Q: What is the target, and where is its site?

A: It is a DUF1292 domain-containing protein from Veillonellaceae. The site consists mostly of strands and loops, mixing acidic and nonpolar side chains.

Q: Here is the target sequence: MDMKDEPIIVGIESPDGTVKDYVQDEVIPFAGKQFAVLVSIPETEDDEEEPEILLSRIDIDDKGEEEYVPPTDEEYDAVAAIYNEM

And here is the starting minibinder, of 77 residues: KKIRIFLGGDDADEVIDEIAERVKGKKLSADEVVDIVRDVVKKHDGDDVVDVNVDDDDDDDDDVEVEIYRFRVKAKK

In silico complex, binder last:
Amino acid sequence: MDMKDEPIIVGIESPDGTVKDYVQDEVIPFAGKQFAVLVSIPETEDDEEEPEILLSRIDIDDKGEEEYVPPTDEEYDAVAAIYNEM
Amino acid sequence: KKIRIFLGGDDADEVIDEIAERVKGKKLSADEVVDIVRDVVKKHDGDDVVDVNVDDDDDDDDDVEVEIYRFRVKAKK
């Protein structure tokens, strides 16, 4: 059976309606919750722009599906500190 | 002053609409906008707090711009 992992892509829609895609890199457990480290996807290979890193909390809804939501300020600071020590 | 609001979940459209209605046509301080946002989010989501970021690097307290960002999952299953 082919068990290849596919990346999880999370889009963040800006106020102007454009969507920027981030790939999930790490999952960091904290305070009984799980947090995804999201890394921006460059549009071209020649892009000199450094990748943008964001954190998202992963919640499980009533149907058992993953829902990506923003962490609180306290969660963000704590998880970012953990990520930076990795 | 900019207030950046990050929303997730299936009811984000409803949250956005209510926030827009409450701030529409008003001159509100950043604190007042944050209070409205948190109140609306609590009403719709119950337990989750939307992350609200305020850019305090301003020379002008009269203008508050609210920018809303939505988390959308595009995961392959």
């Amino acid at each position: 059976m082919d068990m290849k992992d596919e990346p999880i892509i999370v889009g963040i829609e800006s106020p102007d309606g454009t969507v920027k895609d981030y790939v999930q890199d790490e999952v960091i457990p904290f305070a009984g919750k799980q947090f995804a480290v999201l890394v921006s996807i460059p549009e071209t290979e020649d892009d000199e722009e450094e990748p943008e890193i964001l954190l998202s909390r992963i919640d499980i809804d009533d149907k058992g599906e993953e829902e990506y939501v923003p962490p609180t300020d306290e969660e963000y600071d704590a998880v970012a500190a953990i990520y930076n020590e990795m | 002053k900019k207030i950046r609001i990050f929303l997730g979940g299936d009811d984000a459209d409803e949250v956005i609409d209510e926030i827009a209605e409450r701030v529409k046509g008003k001159k509100l301080s950043a604190d007042e906008v944050v209070d409205i946002v948190r109140d609306v989010v609590k009403k719709h989501d119950g337990d989750d707090v939307v992350d609200v970021n305020v850019d305090d690097d301003d020379d002008d307290d009269d203008d508050v711009e609210v920018e809303i960002y939505r988390f959308r999952v595009k995961a392959k299953k």

How are replacements judged?

A: Every structure and outcome is computed rather than measured, with each effect drawn from a comparison of predicted interfaces. Each step makes replacements in the parent, the best binder so far. The starting design has no reliable predicted placement on the target.

Q: Is V49->K + F71->I + K76->H expected to increase the affinity of the binder for the target?

A: Yes, an increase is expected, and this becomes the parent. A defined complex appears. Loop residue K49 forms a salt bridge with target E67 and rests against target V69. I71, on the binder's third strand, meets the target's largely nonpolar Y68, V69 and P70, while H76, in the tail, touches target E6. No single replacement can be credited.

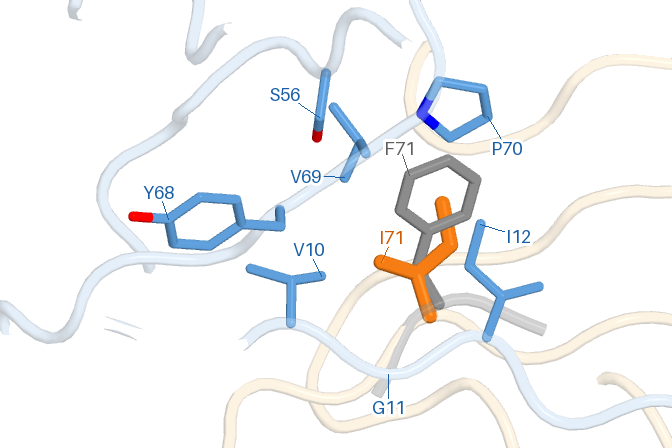
F71->I beside target Y68, V69 and P70, with the old side chain gray, the new one orange and the target's residues blue. Here and below, any dashes link polar atoms that lie close in one sampled model; the text follows the consensus of the predictions, so the two can differ.

Q: Would the I71->F + K77->R variant be a stronger or a weaker candidate for binding?

A: Neither; it is predicted to be about equivalent, so the parent stays. Phenylalanine keeps target Y68 and P70 and trades V69 for I12 and S56, suggesting room for either hydrophobic side chain. Terminal K77 only grazes target E6, and R77 has no lasting partner.

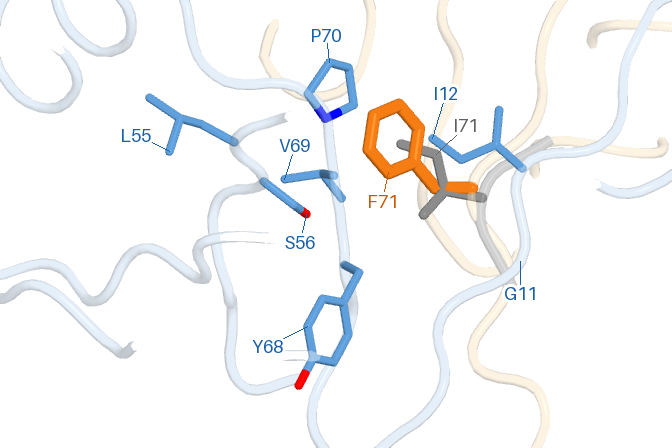
I71->F with target I12, S56, Y68 and P70.

Q: Does I68->A + R72->P compromise recognition of the target?

A: Yes, predicted recognition is severely compromised, with no reliable placement left. The parent's I68 only brushes the target, but R72 pairs its backbone with target G11 and forms a salt bridge with target E13. Proline lacks an amide hydrogen and fits strands poorly, so it plausibly breaks this pairing, though A68 may contribute.

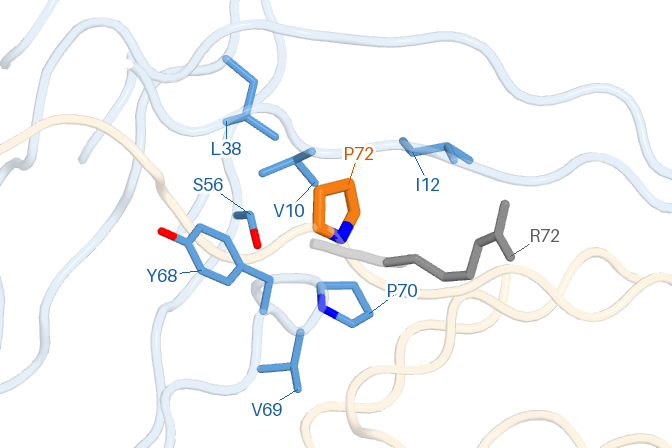
R72->P, overlaid on the parent's pose, with target V10, I12 and Y68.

Q: Does D51->N + R72->K weaken or strengthen the association with the target?

A: It strengthens the modelled association, and both replacements carry forward. On the second strand, D51 sits near the like-charged target D73. Neutral N51 hydrogen-bonds to that aspartate and to the backbone of target P71, still touching target P70. K72 keeps the backbone pairing but loses the contacts with target E13, so relief of repulsion at 51 is the likelier explanation.

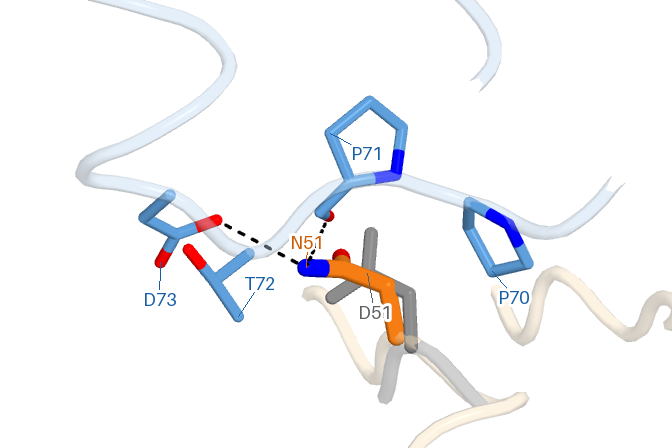
D51->N with target P70, P71, T72 and D73.

Q: Is D10->K + G46->A + V73->K expected to increase affinity?

A: Yes, an increase is expected, giving a new parent. Loop residue D10 lies near the target's acidic D61 and E67; K10 removes that mismatch and keeps the backbone hydrogen bond to target E67. K73 retains valine's contact with target Y68, adding target I8 and a salt bridge to target E66. A46 makes no lasting contact. Both lysines appear to suit this acidic surface.

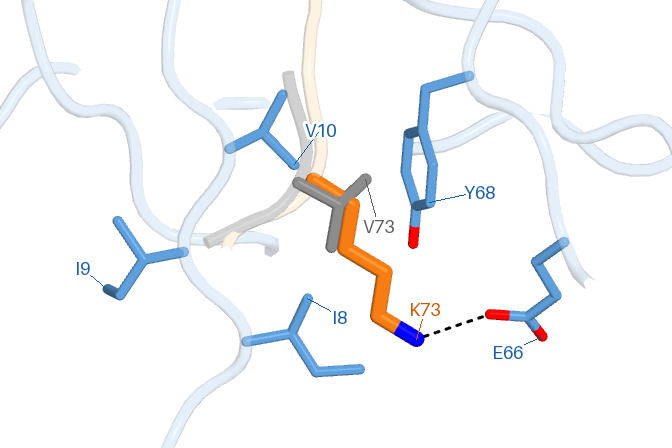
V73->K with target I8, E66 and Y68.

Q: Would K10->D + K49->G + I71->F make a stronger or a weaker candidate?

A: Weaker, the prediction suggests. D10 again puts negative charge near target E67, and G49 gives up the salt bridge to that residue and the contact with target V69. F71 still finds nonpolar partners and is tolerated earlier, so the charge changes are the likelier cause.

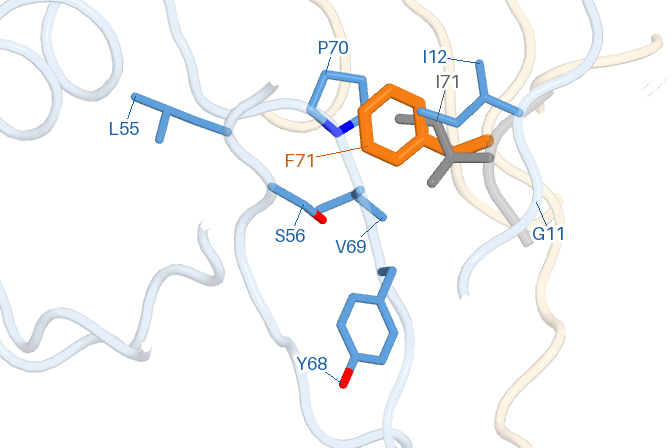
I71->F among target I12, S56, Y68, V69 and P70.

Q: Does K49->R + I71->A + K74->M compromise recognition?

A: Yes, predicted recognition suffers greatly, and no dependable complex emerges. Alanine is probably too short to replace I71 against target Y68 and P70. Methionine cannot reproduce the salt bridge from K74 to target D21, whereas R49 at least keeps its charge. Their separate costs are unknown.

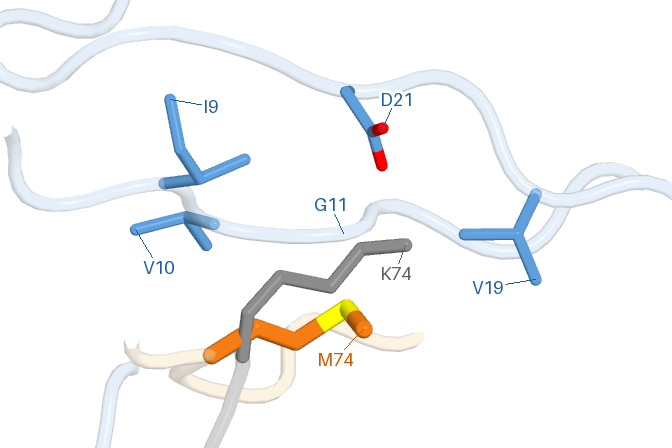
K74->M with target I9, V19 and D21.

Q: Does L7->F + I71->K + K73->E weaken or strengthen the association?

A: It greatly weakens the modelled association, leaving the binder's position uncertain. K71 brings a charge to a nonpolar patch, and E73 would face target E66 with a like charge in place of a salt bridge. Either could be costly. The parent's L7, on the first strand, only skims target P70.

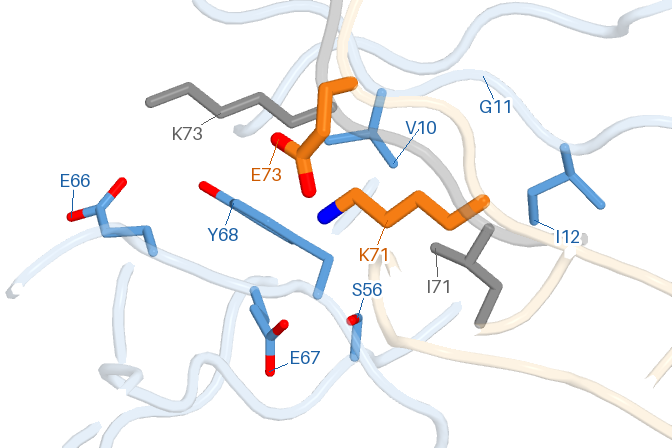
I71->K + K73->E, overlaid on the parent's pose, with target V10, I12, E66 and Y68.

Q: Is R70->K + K72->W + A75->K expected to increase affinity?

A: Yes, an increase is expected, and the variant becomes the parent. Where K72 offers only backbone pairing with target G11, W72 also spreads over target G11, I12, E13 and V19. Neighbouring I71 gains target V10 and I12 while leaving P70. K70 keeps the backbone bond to target E13, and K75 has no steady partner. The broad ring, covering a glycine with no side chain in the way, probably explains much of the gain.

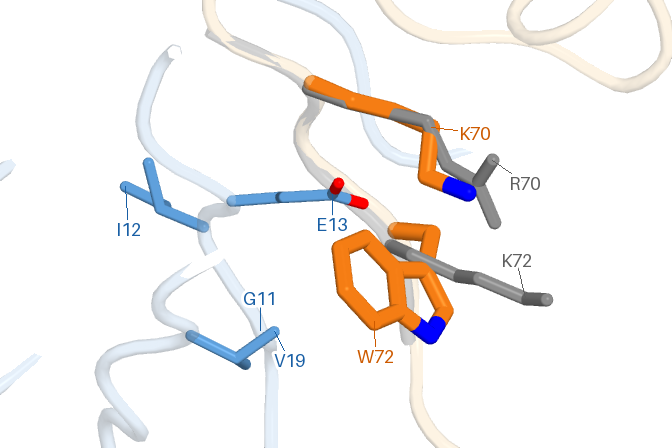
K72->W + R70->K with target G11, I12, E13 and V19.

Q: Would N51->R + K70->R + H76->L make a stronger or a weaker candidate?

A: Much weaker, by prediction. R51 gains a salt bridge with target D73 but loses asparagine's hydrogen bond to the target P71 backbone. L76 exchanges the hydrogen bond to target E6 for contact with target I9, and R70 keeps its backbone pairing. Well-placed polar groups may matter more here than opposite charge.

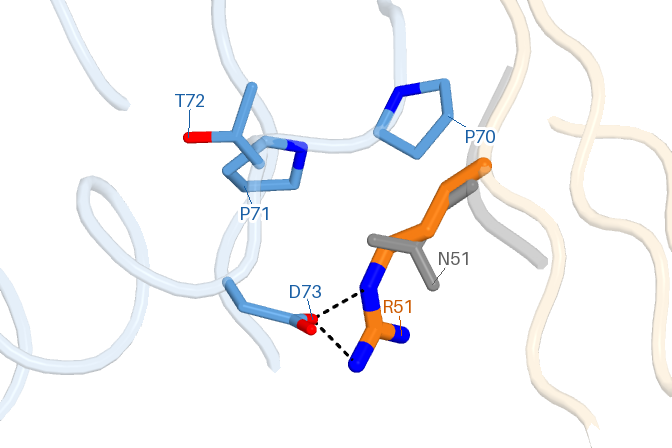
N51->R with target P70, P71, T72 and D73.

Q: Does K70->R + W72->R compromise recognition?

A: Yes, predicted recognition is compromised. Both positions keep their backbone bonds, and R72 forms a salt bridge with target E13. However, the ring's broad coverage disappears, and I71 loses target V10 and V69 while regaining P70. The charge pair apparently does not repay that loss.

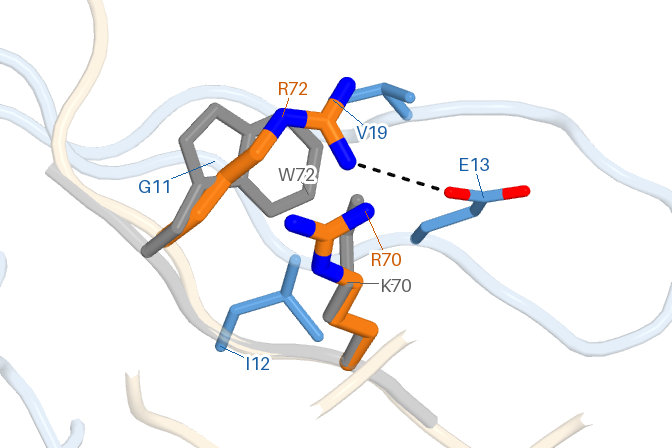
W72->R + K70->R with target G11, I12, E13 and V19.

Q: Does G9->S + K10->Y weaken or strengthen the association?

A: It weakens the modelled association sharply. In this binder loop, S9 gains hydrogen bonds to the backbone of target Y68, which glycine only brushes. Y10 leans on target V69 but loses the backbone bond to target E67, and I71 leaves target V10 and I12. The loop may shift the binder's seating, though the contacts do not clearly explain so large a drop.

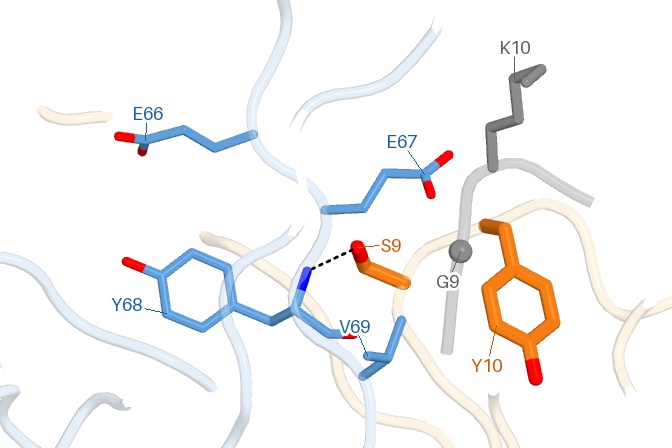
G9->S + K10->Y with target E66, E67, Y68 and V69.

Q: Is L7->F + N51->R + K75->T expected to increase affinity?

A: No; a large decrease is expected. F7, like leucine, hardly reaches target P70, and T75 gains a hydrogen bond and contact with target I9. R51 again trades asparagine's hydrogen bonds for a salt bridge, while I71 loses target V10 and V69. Both R51 variants fare badly, hinting that arginine is too long here.

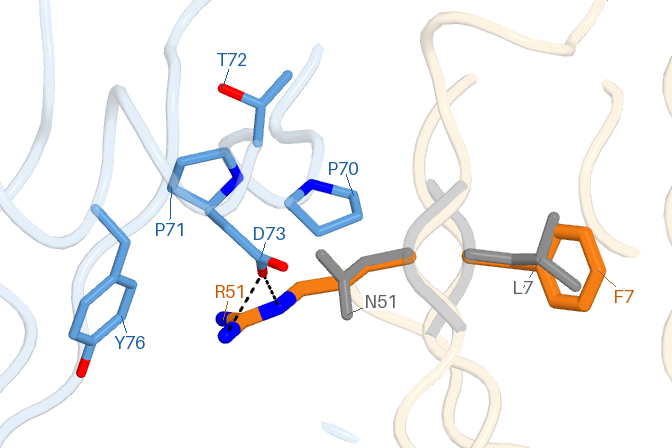
N51->R + L7->F with target P70, P71, D73 and Y76.

Q: Would F6->W + A20->K make a stronger or a weaker candidate?

A: Stronger, according to the prediction, and it becomes the parent. On the first strand, F6 touches target P70, while the larger W6 spans target P70 and I12, although binder Y69 loses its contact with I12. Helix position 20 has no lasting target contact either way, so the wider ring is the likelier contributor.

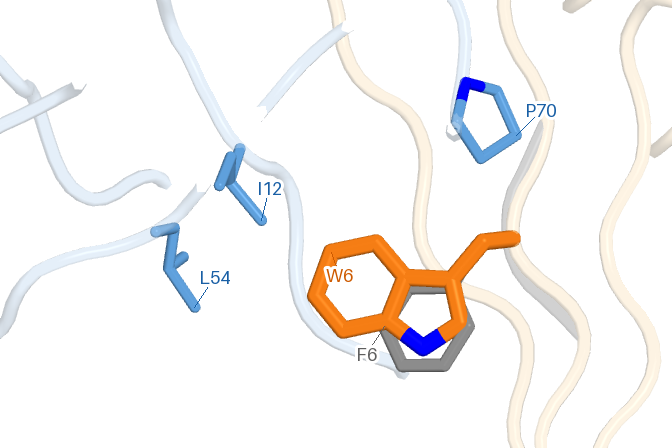
F6->W with target I12, L54 and P70.

Q: Does Y69->F + W72->R compromise recognition?

A: Yes, predicted recognition declines. F69 lies against target S14 and P15 just as tyrosine does. R72 keeps only the backbone bond to target G11, and I71 loses target V10, I12 and V69. This again points to the missing tryptophan, now with K70 unchanged.

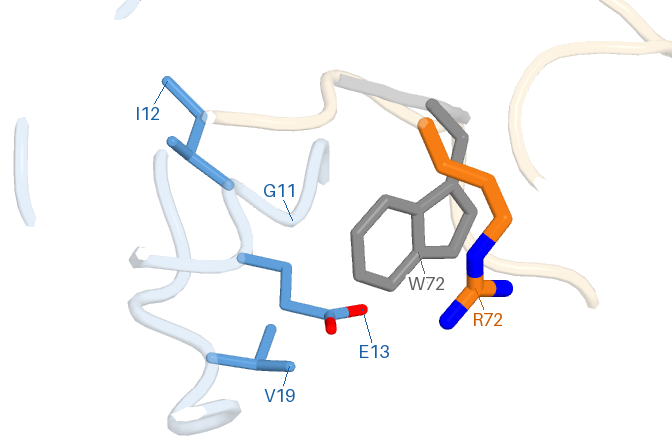
W72->R with target G11, I12, E13 and V19.

Q: Does K10->F + V50->L + E67->D weaken or strengthen the association?

A: It weakens the modelled association. F10 keeps the backbone bond to target E67 but sets a nonpolar ring against the target's acidic D61 and E67, probably a poorer match than lysine. Binder L50 still grazes target P70, and binder D67 still touches target P15. Elsewhere, H76 loses target E6.

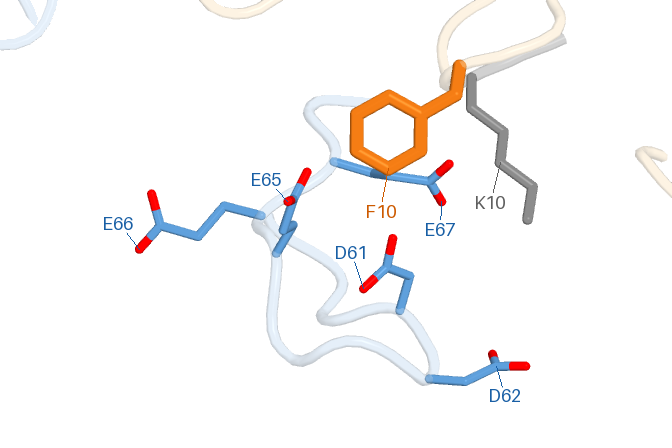
K10->F with target D61, D62, E66 and E67.

Q: Is D48->F + W72->T + K73->V expected to increase affinity?

A: No; a large decrease is expected. Loop residue F48 removes a like charge near target D59 and keeps the backbone bond to target R57. But T72 retains only backbone pairing, and V73 loses target I8 and the salt bridge to target E66. Threonine and valine suit strands, yet seem to lack the reach needed here.

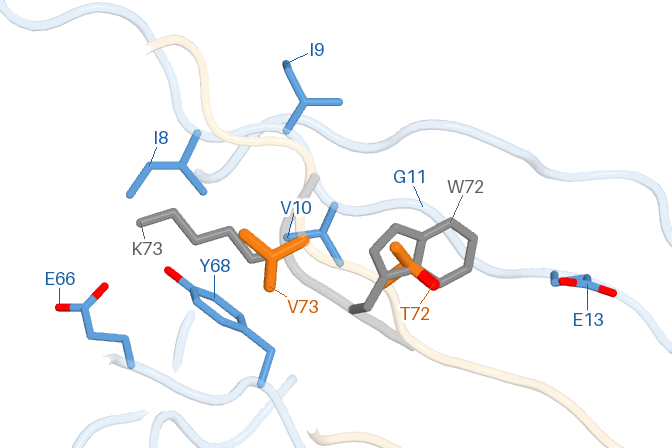
W72->T + K73->V with target I8, G11, E13, E66 and Y68.

Q: Would L7->V + K70->R + W72->K make a stronger or a weaker candidate?

A: Weaker, by prediction. V7 remains marginal, and R70 preserves both the backbone bond and the salt bridge that K70 now makes with target E13. K72 loses the ring's coverage, and I71 again leaves target V10, I12 and V69, making position 72 the probable cause.

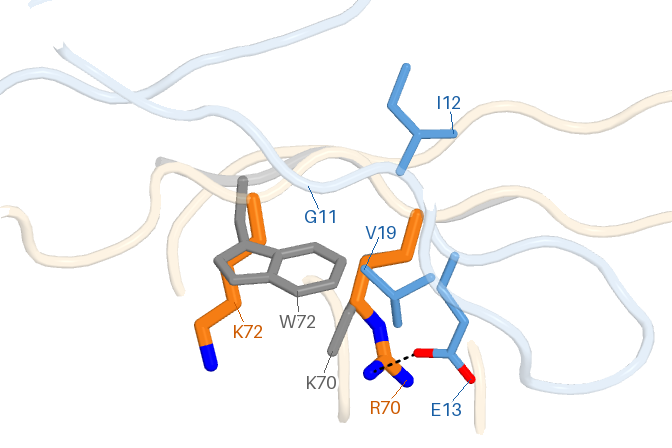
W72->K + K70->R with target G11, I12, E13 and V19.

Q: Does G9->N + I71->A + H76->N compromise recognition?

A: Yes, predicted recognition is badly compromised, with no trustworthy placement. The parent's I71 nestles among target V10, I12, Y68 and V69, a space alanine probably cannot fill, consistent with the earlier A71 variant. N9 may also disturb its loop, and N76 may not preserve histidine's bond to target E6.

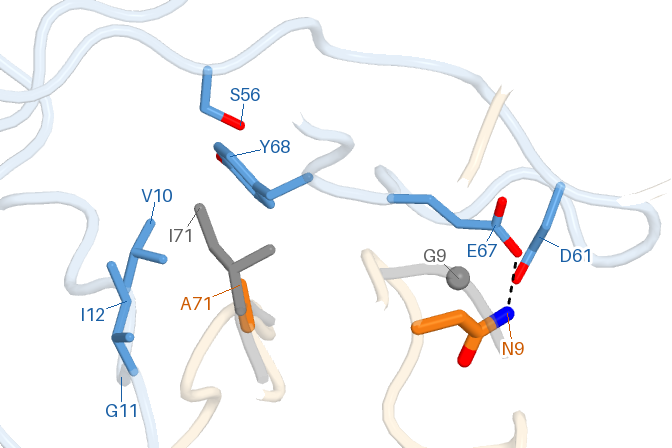
I71->A + G9->N with target V10, I12, E67 and Y68.

Q: Which design is best overall?

A: The parent formed by F6->W + A20->K, which has a confidently predicted interface and ranks far above the start. Altogether it carries F6->W + D10->K + A20->K + G46->A + V49->K + D51->N + R70->K + F71->I + R72->W + V73->K + A75->K + K76->H.

Its sequence is: KKIRIWLGGKDADEVIDEIKERVKGKKLSADEVVDIVRDVVKKHDADDKVNVNVDDDDDDDDDVEVEIYKIWKKKHK

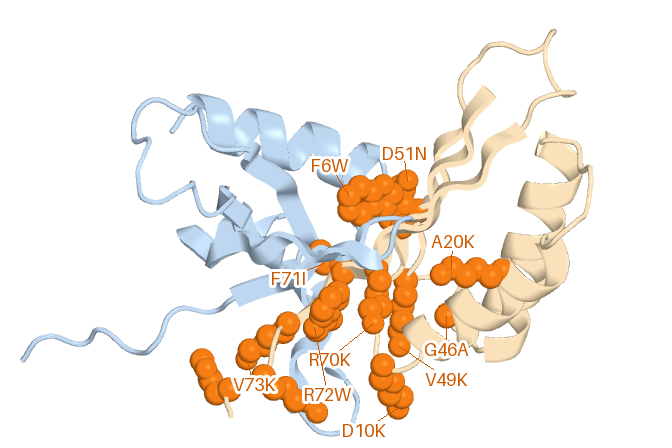
The final complex, with the target pale blue, the binder pale orange and side chains that differ from the start as orange spheres.

Q: What does this target want from a binder?

A: The predictions favor a strand whose positions 70, 72 and 74 pair with the backbone of target E13, G11 and I9. Side-chain preferences are inferred, since replacements come in groups. They point to a sizeable hydrophobic residue at 71, tryptophan at 72 reaching target V19, and tryptophan at 6 spanning target I12 and P70.

Around that core, the predictions favor lysines at 10 and 49 near target E67, at 73 facing target E66 and at 74 facing target D21, with asparagine at 51 by target D73 and histidine at 76 by target E6. They disfavor proline in the pairing strand, alanine or lysine at 71, acids at 10, 51 or 73, aromatic rings at 10, and arginine at 51 or in place of W72, even when it adds a salt bridge.